A nanobody against a bacterial FeoA domain protein

The starting design was a nanobody of 122 residues, modelled against one face of a bacterial FeoA domain protein and held there by its framework, CDR2 and CDR3. The structures and binding effects that follow were all computed with a model, and none was measured.

Target sequence: MPLNLADINTDYTIQKICGNEDDRHHLETLGFIEGATIRIVSVLFGSYIVRIKESKIGINQAFAKMIIVQT

Starting nanobody: QVQLAESGGGLVQAGGSLRLSCAASGRTSGLKSEGWFRQAPGKERDFVAGIKLSDGDTYYADSVKGRFTITRDNYKNTLYLQMDSLKPEDTAVYYCKGSMILSGGSTTRPVWGQGTLVTVSS

Backbone model:
């Protein structure tokens, strides 16, 4: 399930990251990797504020679509 | 309060087709997304397909891409899943889900239907 369909304030486990090599590498350097726990804290005007490990990171909807979570 | 009711499940041979429906009733204005999930016996619920109501964009699990089509009739508040080229591994209880934004706005709550059984015989 792509992250942009996920419920807010709910923990999910990242299954995989989609997209081209540059986008995948960028997301991986921020901590978006298979097996990591992710939670959407808030959504503001299409920007997803997510908690990954102990960090809060803002990503746009295009990146949120690339993050596939287990259901 | 929103209620979801699935219909259209049944027994079909491999290679066959079914169309599932999910009628939403009650206060539907808070729905932000809808989707289909399925659960085979002894397994967890898996995502099948979803739609974002704000822009109408659709999303599919890899296992169903090119075979299943999600659509929504916004006038009837009804979600559909057209299932073509069915395989025995598609056998599951199919659930409709909605994500409702709560008043005050910082979270969502899932709403689930009762499920409809799809059996695909070899």
């Amino acid at each position: 399930m792509p992250l942009n369909l996920a419920d807010i304030n709910t923990d999910y486990t990242i299954q995989k990251i989609c997209g081209n090599e540059d986008d995948r590498h960028h997301l991986e350097t921020l901590g978006f990797i298979e097996g990591a726990t992710i939670r959407i804290v808030s959504v503001l005007f299409g920007s997803y504020i997510v908690r990954i490990k102990e960090s809060k990171i803002g990503i746009n909807q295009a990146f949120a679509k690339m993050i596939i979570v287990q259901t | 309060q929103v209620q979801l009711a699935e219909s259209g499940g049944g027994l079909v041979q491999a290679g066959g087709s079914l169309r599932l429906s999910c009628a939403a009733s009650g206060r539907t204005s808070g729905l932000k997304s809808e989707g289909w999930f399925r659960q085979a016996p002894g397994k967890e619920r898996d995502f099948v397909a979803g739609i974002k109501l704000s822009d109408g964009d659709t999303y599919y699990a890899d296992s169903v891409k090119g075979r299943f089509t999600i659509t929504r009739d916004n006038y009837k508040n009804t979600l559909y899943l057209q299932m073509d080229s069915l395989k025995p591994e598609d056998t599951a209880v199919y659930y409709c889900k909605g994500s409702m934004i709560l008043s005050g706005g910082s979270t969502t709550r899932p709403v689930w239907g009762q499920g409809t059984l799809v059996t695909v015989s070899s």

Numbering runs sequentially along each chain rather than by an antibody scheme. Framework F37 and F47 of the nanobody lay against the target's ends, between them covering M1, P2, L5 and T71. In CDR2, K52 and Y59 met the target's short helix at N4 and L5, while D57 formed a salt bridge with target K65. In CDR3, K97, S99 and T108 gathered around target D7, and S106, T107 and T108 hydrogen-bonded along target I8 and N9.

1. The first mutant, S33D, was far less likely to bind, by the model. S33, in CDR1, had only grazed target L5, and with aspartate there the complex could not be placed reliably. A carboxylate is costly to shield from water, so the likely trouble was a charge beside a leucine that offered it no partner. The starting design remained the working design.

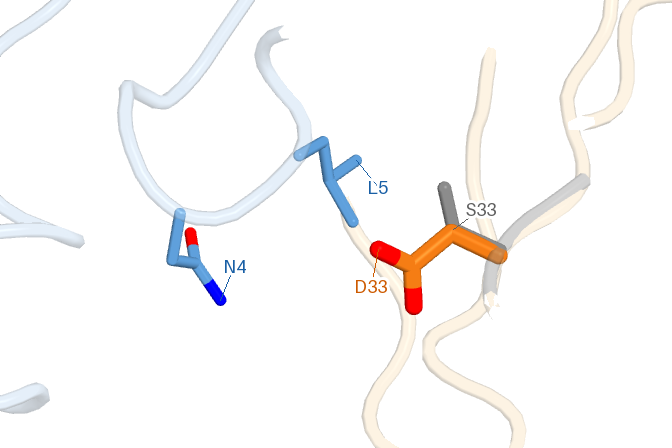
S33D laid onto the earlier design's pose near target N4 and L5, with the old side chain gray, the new one orange and the target's residues blue. In every panel, a dashed line is a polar contact in that particular model; only those that persist from model to model count as bonds in the text.

2. With S99Y+T107R, predicted affinity fell steeply. Both residues were small hydroxyl-bearing members of CDR3: S99 had hydrogen-bonded to target D7, and T107 to the backbone of target I8. The mutant had no dependable pose. Tyrosine and arginine may have been too large for such close contacts, though either could have been responsible, and both were dropped.

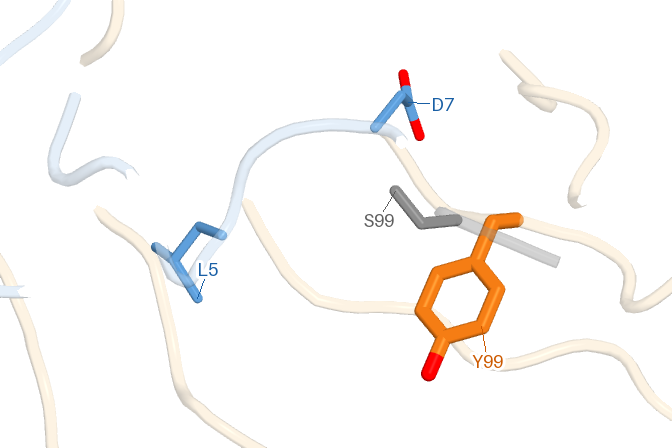
S99Y overlaid on the earlier design's pose, beside target L5 and D7.

3. T108I was computed to be strongly unfavorable. This CDR3 threonine had hydrogen-bonded to target D7 and to the backbone of I8, while also packing against I8. Isoleucine keeps the branched shape but has no hydroxyl, and the model no longer settled on a binding position. The polar half of threonine therefore seemed important here, and T108 stayed.

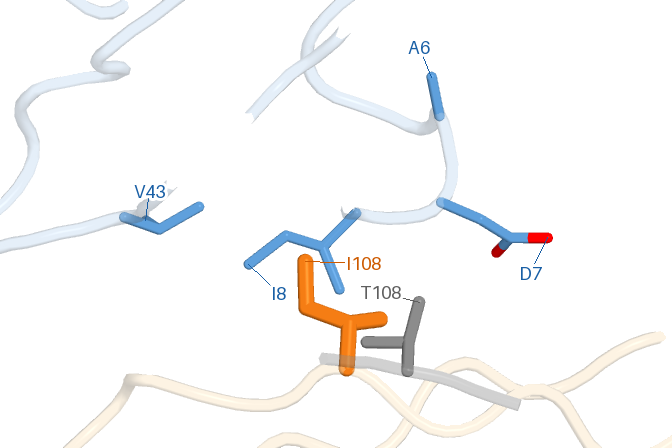
T108I with target A6, D7, I8 and V43.

4. I101W was predicted to bind better. The isoleucine, in CDR3, had made no consistent contact, whereas the tryptophan packed against target I8, probably because its broad ring could reach a nonpolar surface that the shorter side chain missed. CDR1 also engaged: K32 hydrogen-bonded to the target backbone at N4 and A6, and S33 to the backbone at L5. In exchange, K52 lost its bond to the backbone of target N4, and S106 its bond to target N9. This mutant became the working design.

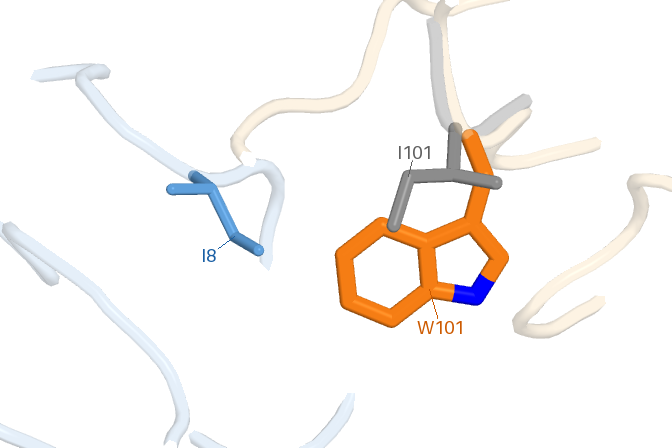
I101W next to target I8.

5. The pair S99P+T108I lowered predicted affinity sharply and was discarded. It removed the hydroxyls with which both CDR3 residues had bonded to target D7, and no trustworthy complex emerged. Proline also restricts the backbone, but T108I alone had been very damaging in the starting design, so this mutant said little about proline itself.

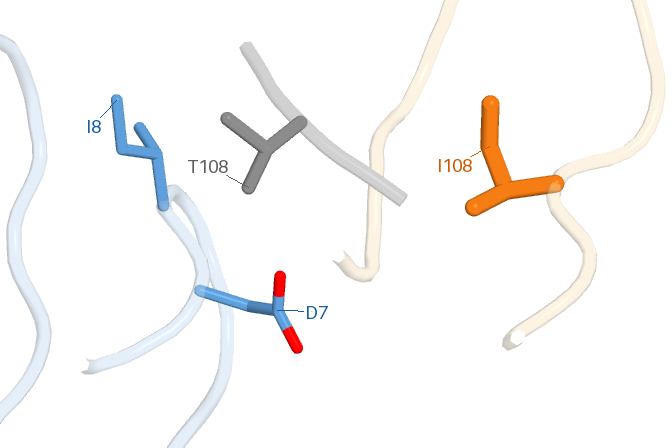
T108I placed on the earlier design's pose, with target D7 and I8.

6. S33E made binding much less likely, by the model. By now S33 hydrogen-bonded to the backbone of target L5, and glutamate, like aspartate before it, left the pose uncertain. Both acids had fared badly despite their different lengths, suggesting that this spot beside the leucine did not accept a negative charge. The serine was retained.

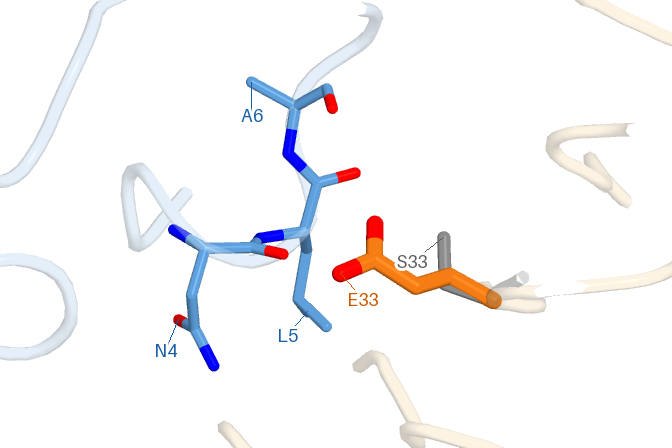
S33E superimposed on the earlier design's pose, near target N4, L5 and A6.

7. Y59M+S99D was predicted to bind far worse and was set aside. Y59, in CDR2, had rested on target P2, L5 and K65 and hydrogen-bonded to N4, and S99 had bonded to target D7. The model could not dock the mutant with confidence. Methionine gave up a flat ring, while aspartate put a negative charge next to the negative D7. Each was a plausible cause, and they were not separated.

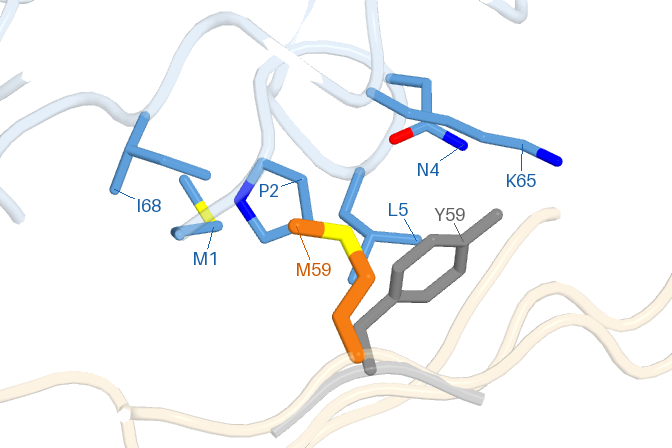
Y59M set onto the earlier design's pose, among target M1, P2, N4, L5, K65 and I68.

8. For K52R+S106D, predicted affinity fell. K52, in CDR2, had packed against target Q61. Arginine kept that contact and added a hydrogen bond to it, but its positive charge lay close to target K65. In CDR3, position 106 only brushed target I8 and N9 as serine, and those residues and V41 as aspartate. Repulsion from K65 may have outweighed the new bond, although the aspartate could also have contributed. Neither mutation was kept.

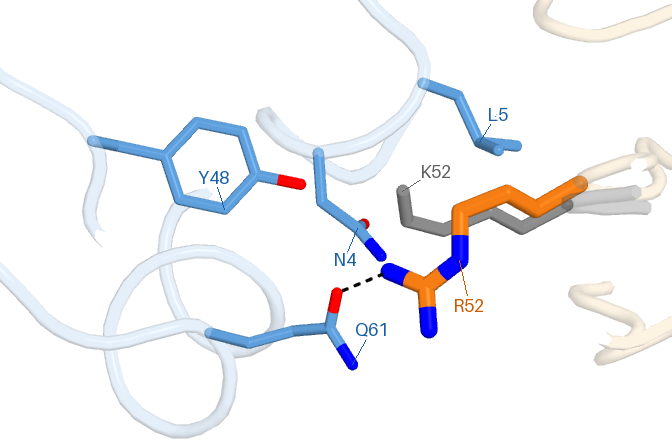
K52R with target N4, L5, Y48 and Q61.

9. D57E left predicted affinity essentially unchanged. Aspartate and glutamate at this CDR2 position each formed a salt bridge with target K65. A lysine side chain is long and flexible, so it could presumably meet the charge at either distance. The working design kept D57.

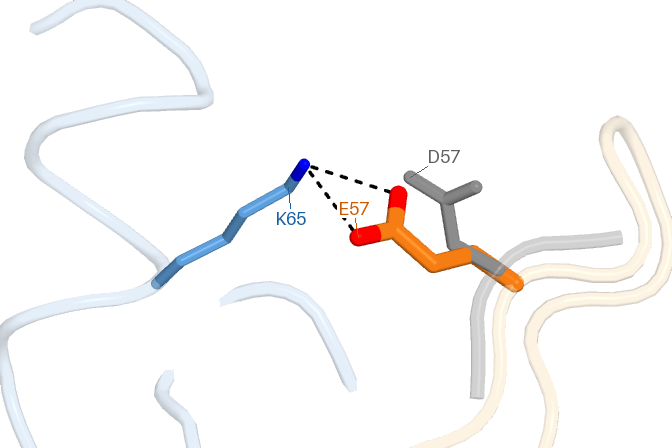
D57E beside target K65.

10. The model found K32E+D55G highly unfavorable. K32 had hydrogen-bonded to the target backbone at N4 and A6, and D55, in CDR2, to target Q61. Glutamate cannot donate hydrogen bonds as lysine does, and glycine has no side chain with which to reach Q61. With no credible pose to inspect, the loss could not be assigned to one or the other, and the working design stood.

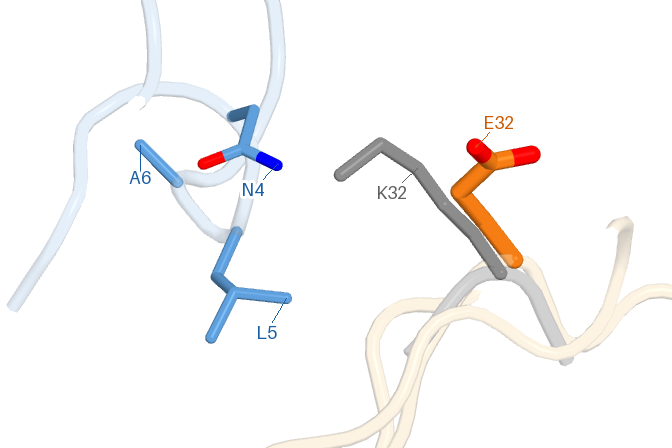
K32E near target N4, L5 and A6.

11. K32I was less likely to bind, by the model. The lysine's bonds to the backbone of target N4 and A6 disappeared, and isoleucine found no stable contact in their place. Neighboring S33 also let go of the target backbone at L5. K52 regained its bond to target N4 and packed on L5, apparently without making up the difference. At this stage, CDR1 seemed to benefit from a long hydrogen-bond donor at position 32, and the lysine remained.

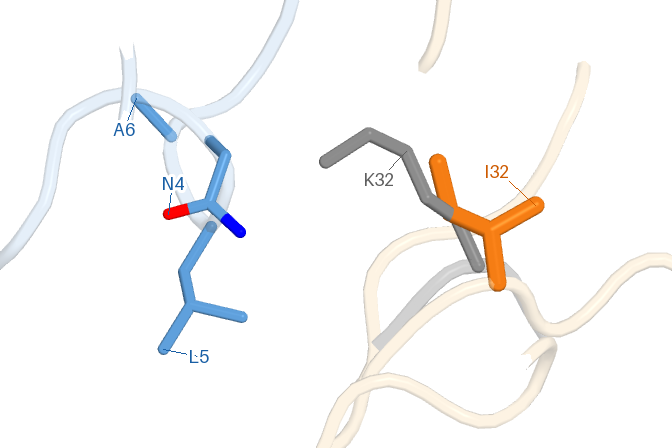
K32I alongside target N4, L5 and A6.

12. A large drop in predicted affinity followed G50E+Y59E. G50, in CDR2, had been just within reach of target L5, and Y59 had covered target P2, L5 and K65. The mutant's placement was unreliable. It brought two carboxylates to a largely nonpolar patch and removed an aromatic ring, any of which might explain the result. It was not carried forward.

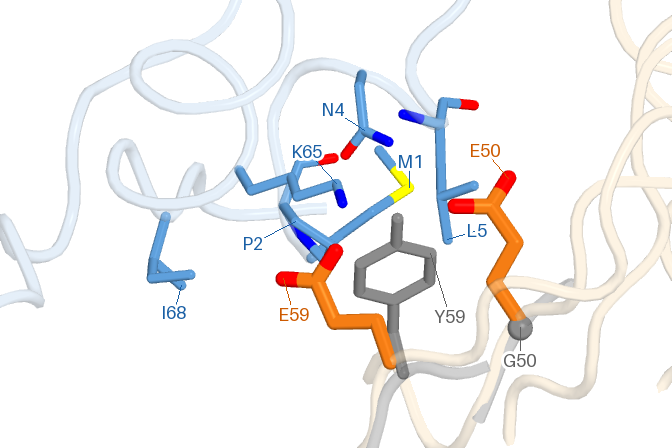
Y59E and G50E laid onto the earlier design's pose, with target M1, P2, N4, L5, K65 and I68.

13. With K52D, predicted affinity rose. Where the lysine had simply leaned on target Q61, aspartate hydrogen-bonded to both Q61 and N4. Elsewhere, K32 gained packing on target I8, S33 gained packing on L5, and Y59 gained a hydrogen bond to K65. A short acid probably suited this polar pocket, with the target's positive K65 nearby, better than a long base did, a reading consistent with the earlier arginine mutant. K52D joined I101W in the working design.

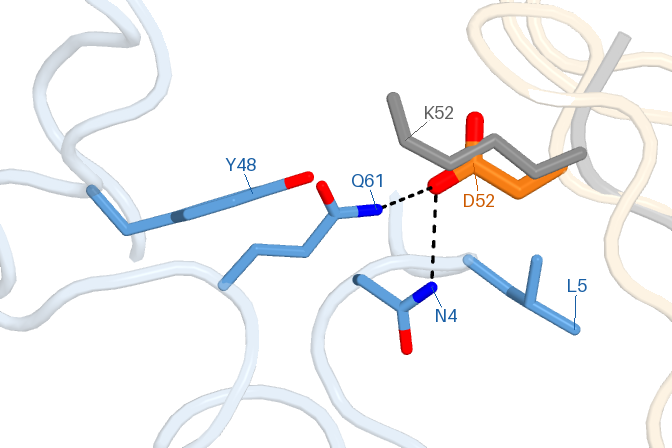
K52D among target N4, L5, Y48 and Q61.

14. S33T+S103P was computed to be favorable, and both mutations were adopted. S33 had packed on target L5 and bonded to its backbone, while threonine kept only the packing. Position 103, in CDR3, had no lasting target contact as either serine or proline. Around them, K32 traded its contacts with target A6 and I8 for a hydrogen bond to Y48, and F47 took over from R45 in bonding to target T71, packing on it as well. Threonine's methyl group may have suited the leucine, or proline may have stiffened the loop, but the contacts did not settle which mattered.

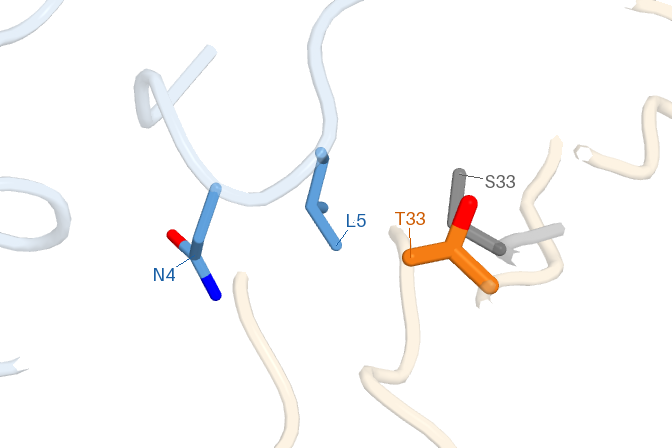
S33T at target N4 and L5.

15. G50V was predicted to bind much worse. Glycine had scarcely touched target L5, and valine packed against it, as D52 now did too. However, F37 lost target M1, F47 lost P2, and K32 lost its bond to Y48. The added bulk appeared to push the target's N-terminus off the framework, so a new hydrophobic contact came at the expense of established ones. Lack of room would also fit the earlier mutant with glutamate here. The glycine stayed.

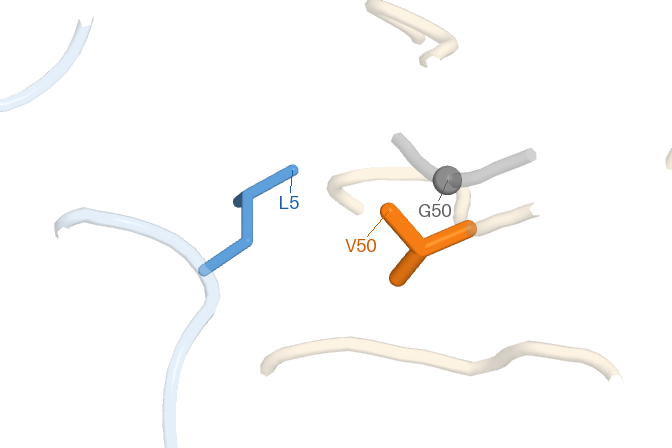
G50V against target L5.

16. Y59W+S99V was more likely to bind, by the model. Tyrosine had packed on target P2, L5 and K65 and bonded to N4. Tryptophan kept P2 and K65 and hydrogen-bonded to the backbone of K65. S99 had by then almost lost touch with target D7, and valine packed on L5 instead. F37 also reached L5, and T33 packed on target N4 and bonded to its backbone, while K32 lost its bonds to N4 and Y48, and F47 its bond to T71. Closer nonpolar enclosure of L5 and the indole's backbone bond were both plausible sources of the gain. The two mutations entered the working design together.

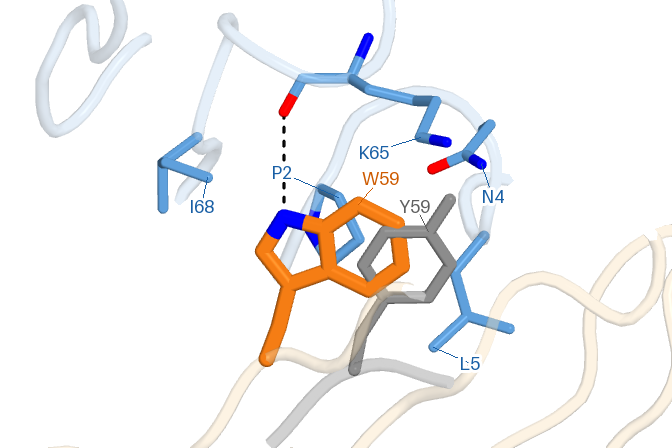
Y59W with target P2, N4, L5, K65 and I68.

17. E34V+W59L reduced predicted affinity and was not retained. Position 34, in CDR1, only skimmed target L5 as either glutamate or valine. Leucine at 59 still touched target P2 but gave up the tryptophan's packing and hydrogen bond at K65. F37 exchanged target L5 for T71, and W101 picked up S47. The lost hold on K65 seemed the likelier cause, although E34V was never tried alone.

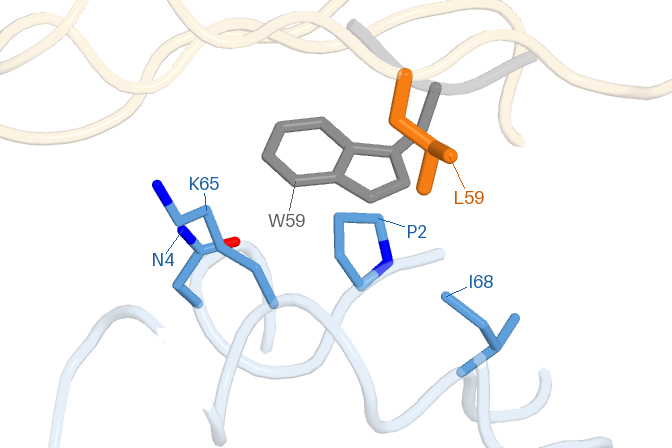
W59L near target P2, N4, K65 and I68.

The best design overall was mutant 16, carrying S33T+K52D+Y59W+S99V+I101W+S103P. It was predicted to bind far better than the starting design, and its interface was modelled with confidence.

Final nanobody: QVQLAESGGGLVQAGGSLRLSCAASGRTSGLKTEGWFRQAPGKERDFVAGIDLSDGDTWYADSVKGRFTITRDNYKNTLYLQMDSLKPEDTAVYYCKGVMWLPGGSTTRPVWGQGTLVTVSS

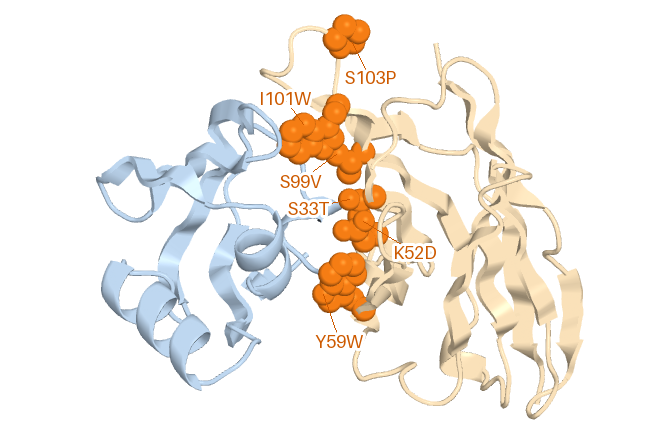
The whole final complex, with the target pale blue, the binder pale orange and the side chains that differ from the start as orange spheres.

For this target, the predictions favored a close, mostly nonpolar cover over the N-terminus. In the final model, the binder's T33, F37, F47 and V99 surrounded target L5, with the phenylalanines also covering M1. They favored a small neutral residue at 33 and glycine at 50, leaving the leucine room. An aromatic ring at binder position 59 spanned target P2 and K65, and another at 101 had come to rest on target V43, G46 and Y48, with S106 and T108 also meeting V43.

Around that core, the predictions favored complementary charges: the binder's D52, D55 and D57 paired with target K65, and its K97 with target D7. Glutamate served about as well as aspartate at 57. The mutations to avoid, by the model, were acids at 33, bulk at 50, and isoleucine in place of T108 or K32, although both of those were tested before their contacts shifted. A positive charge at 52 was also disfavored. Nonaromatic residues at 59, and tyrosine, proline or aspartate at 99, appeared only in unfavorable pairs, so the case against them was less certain.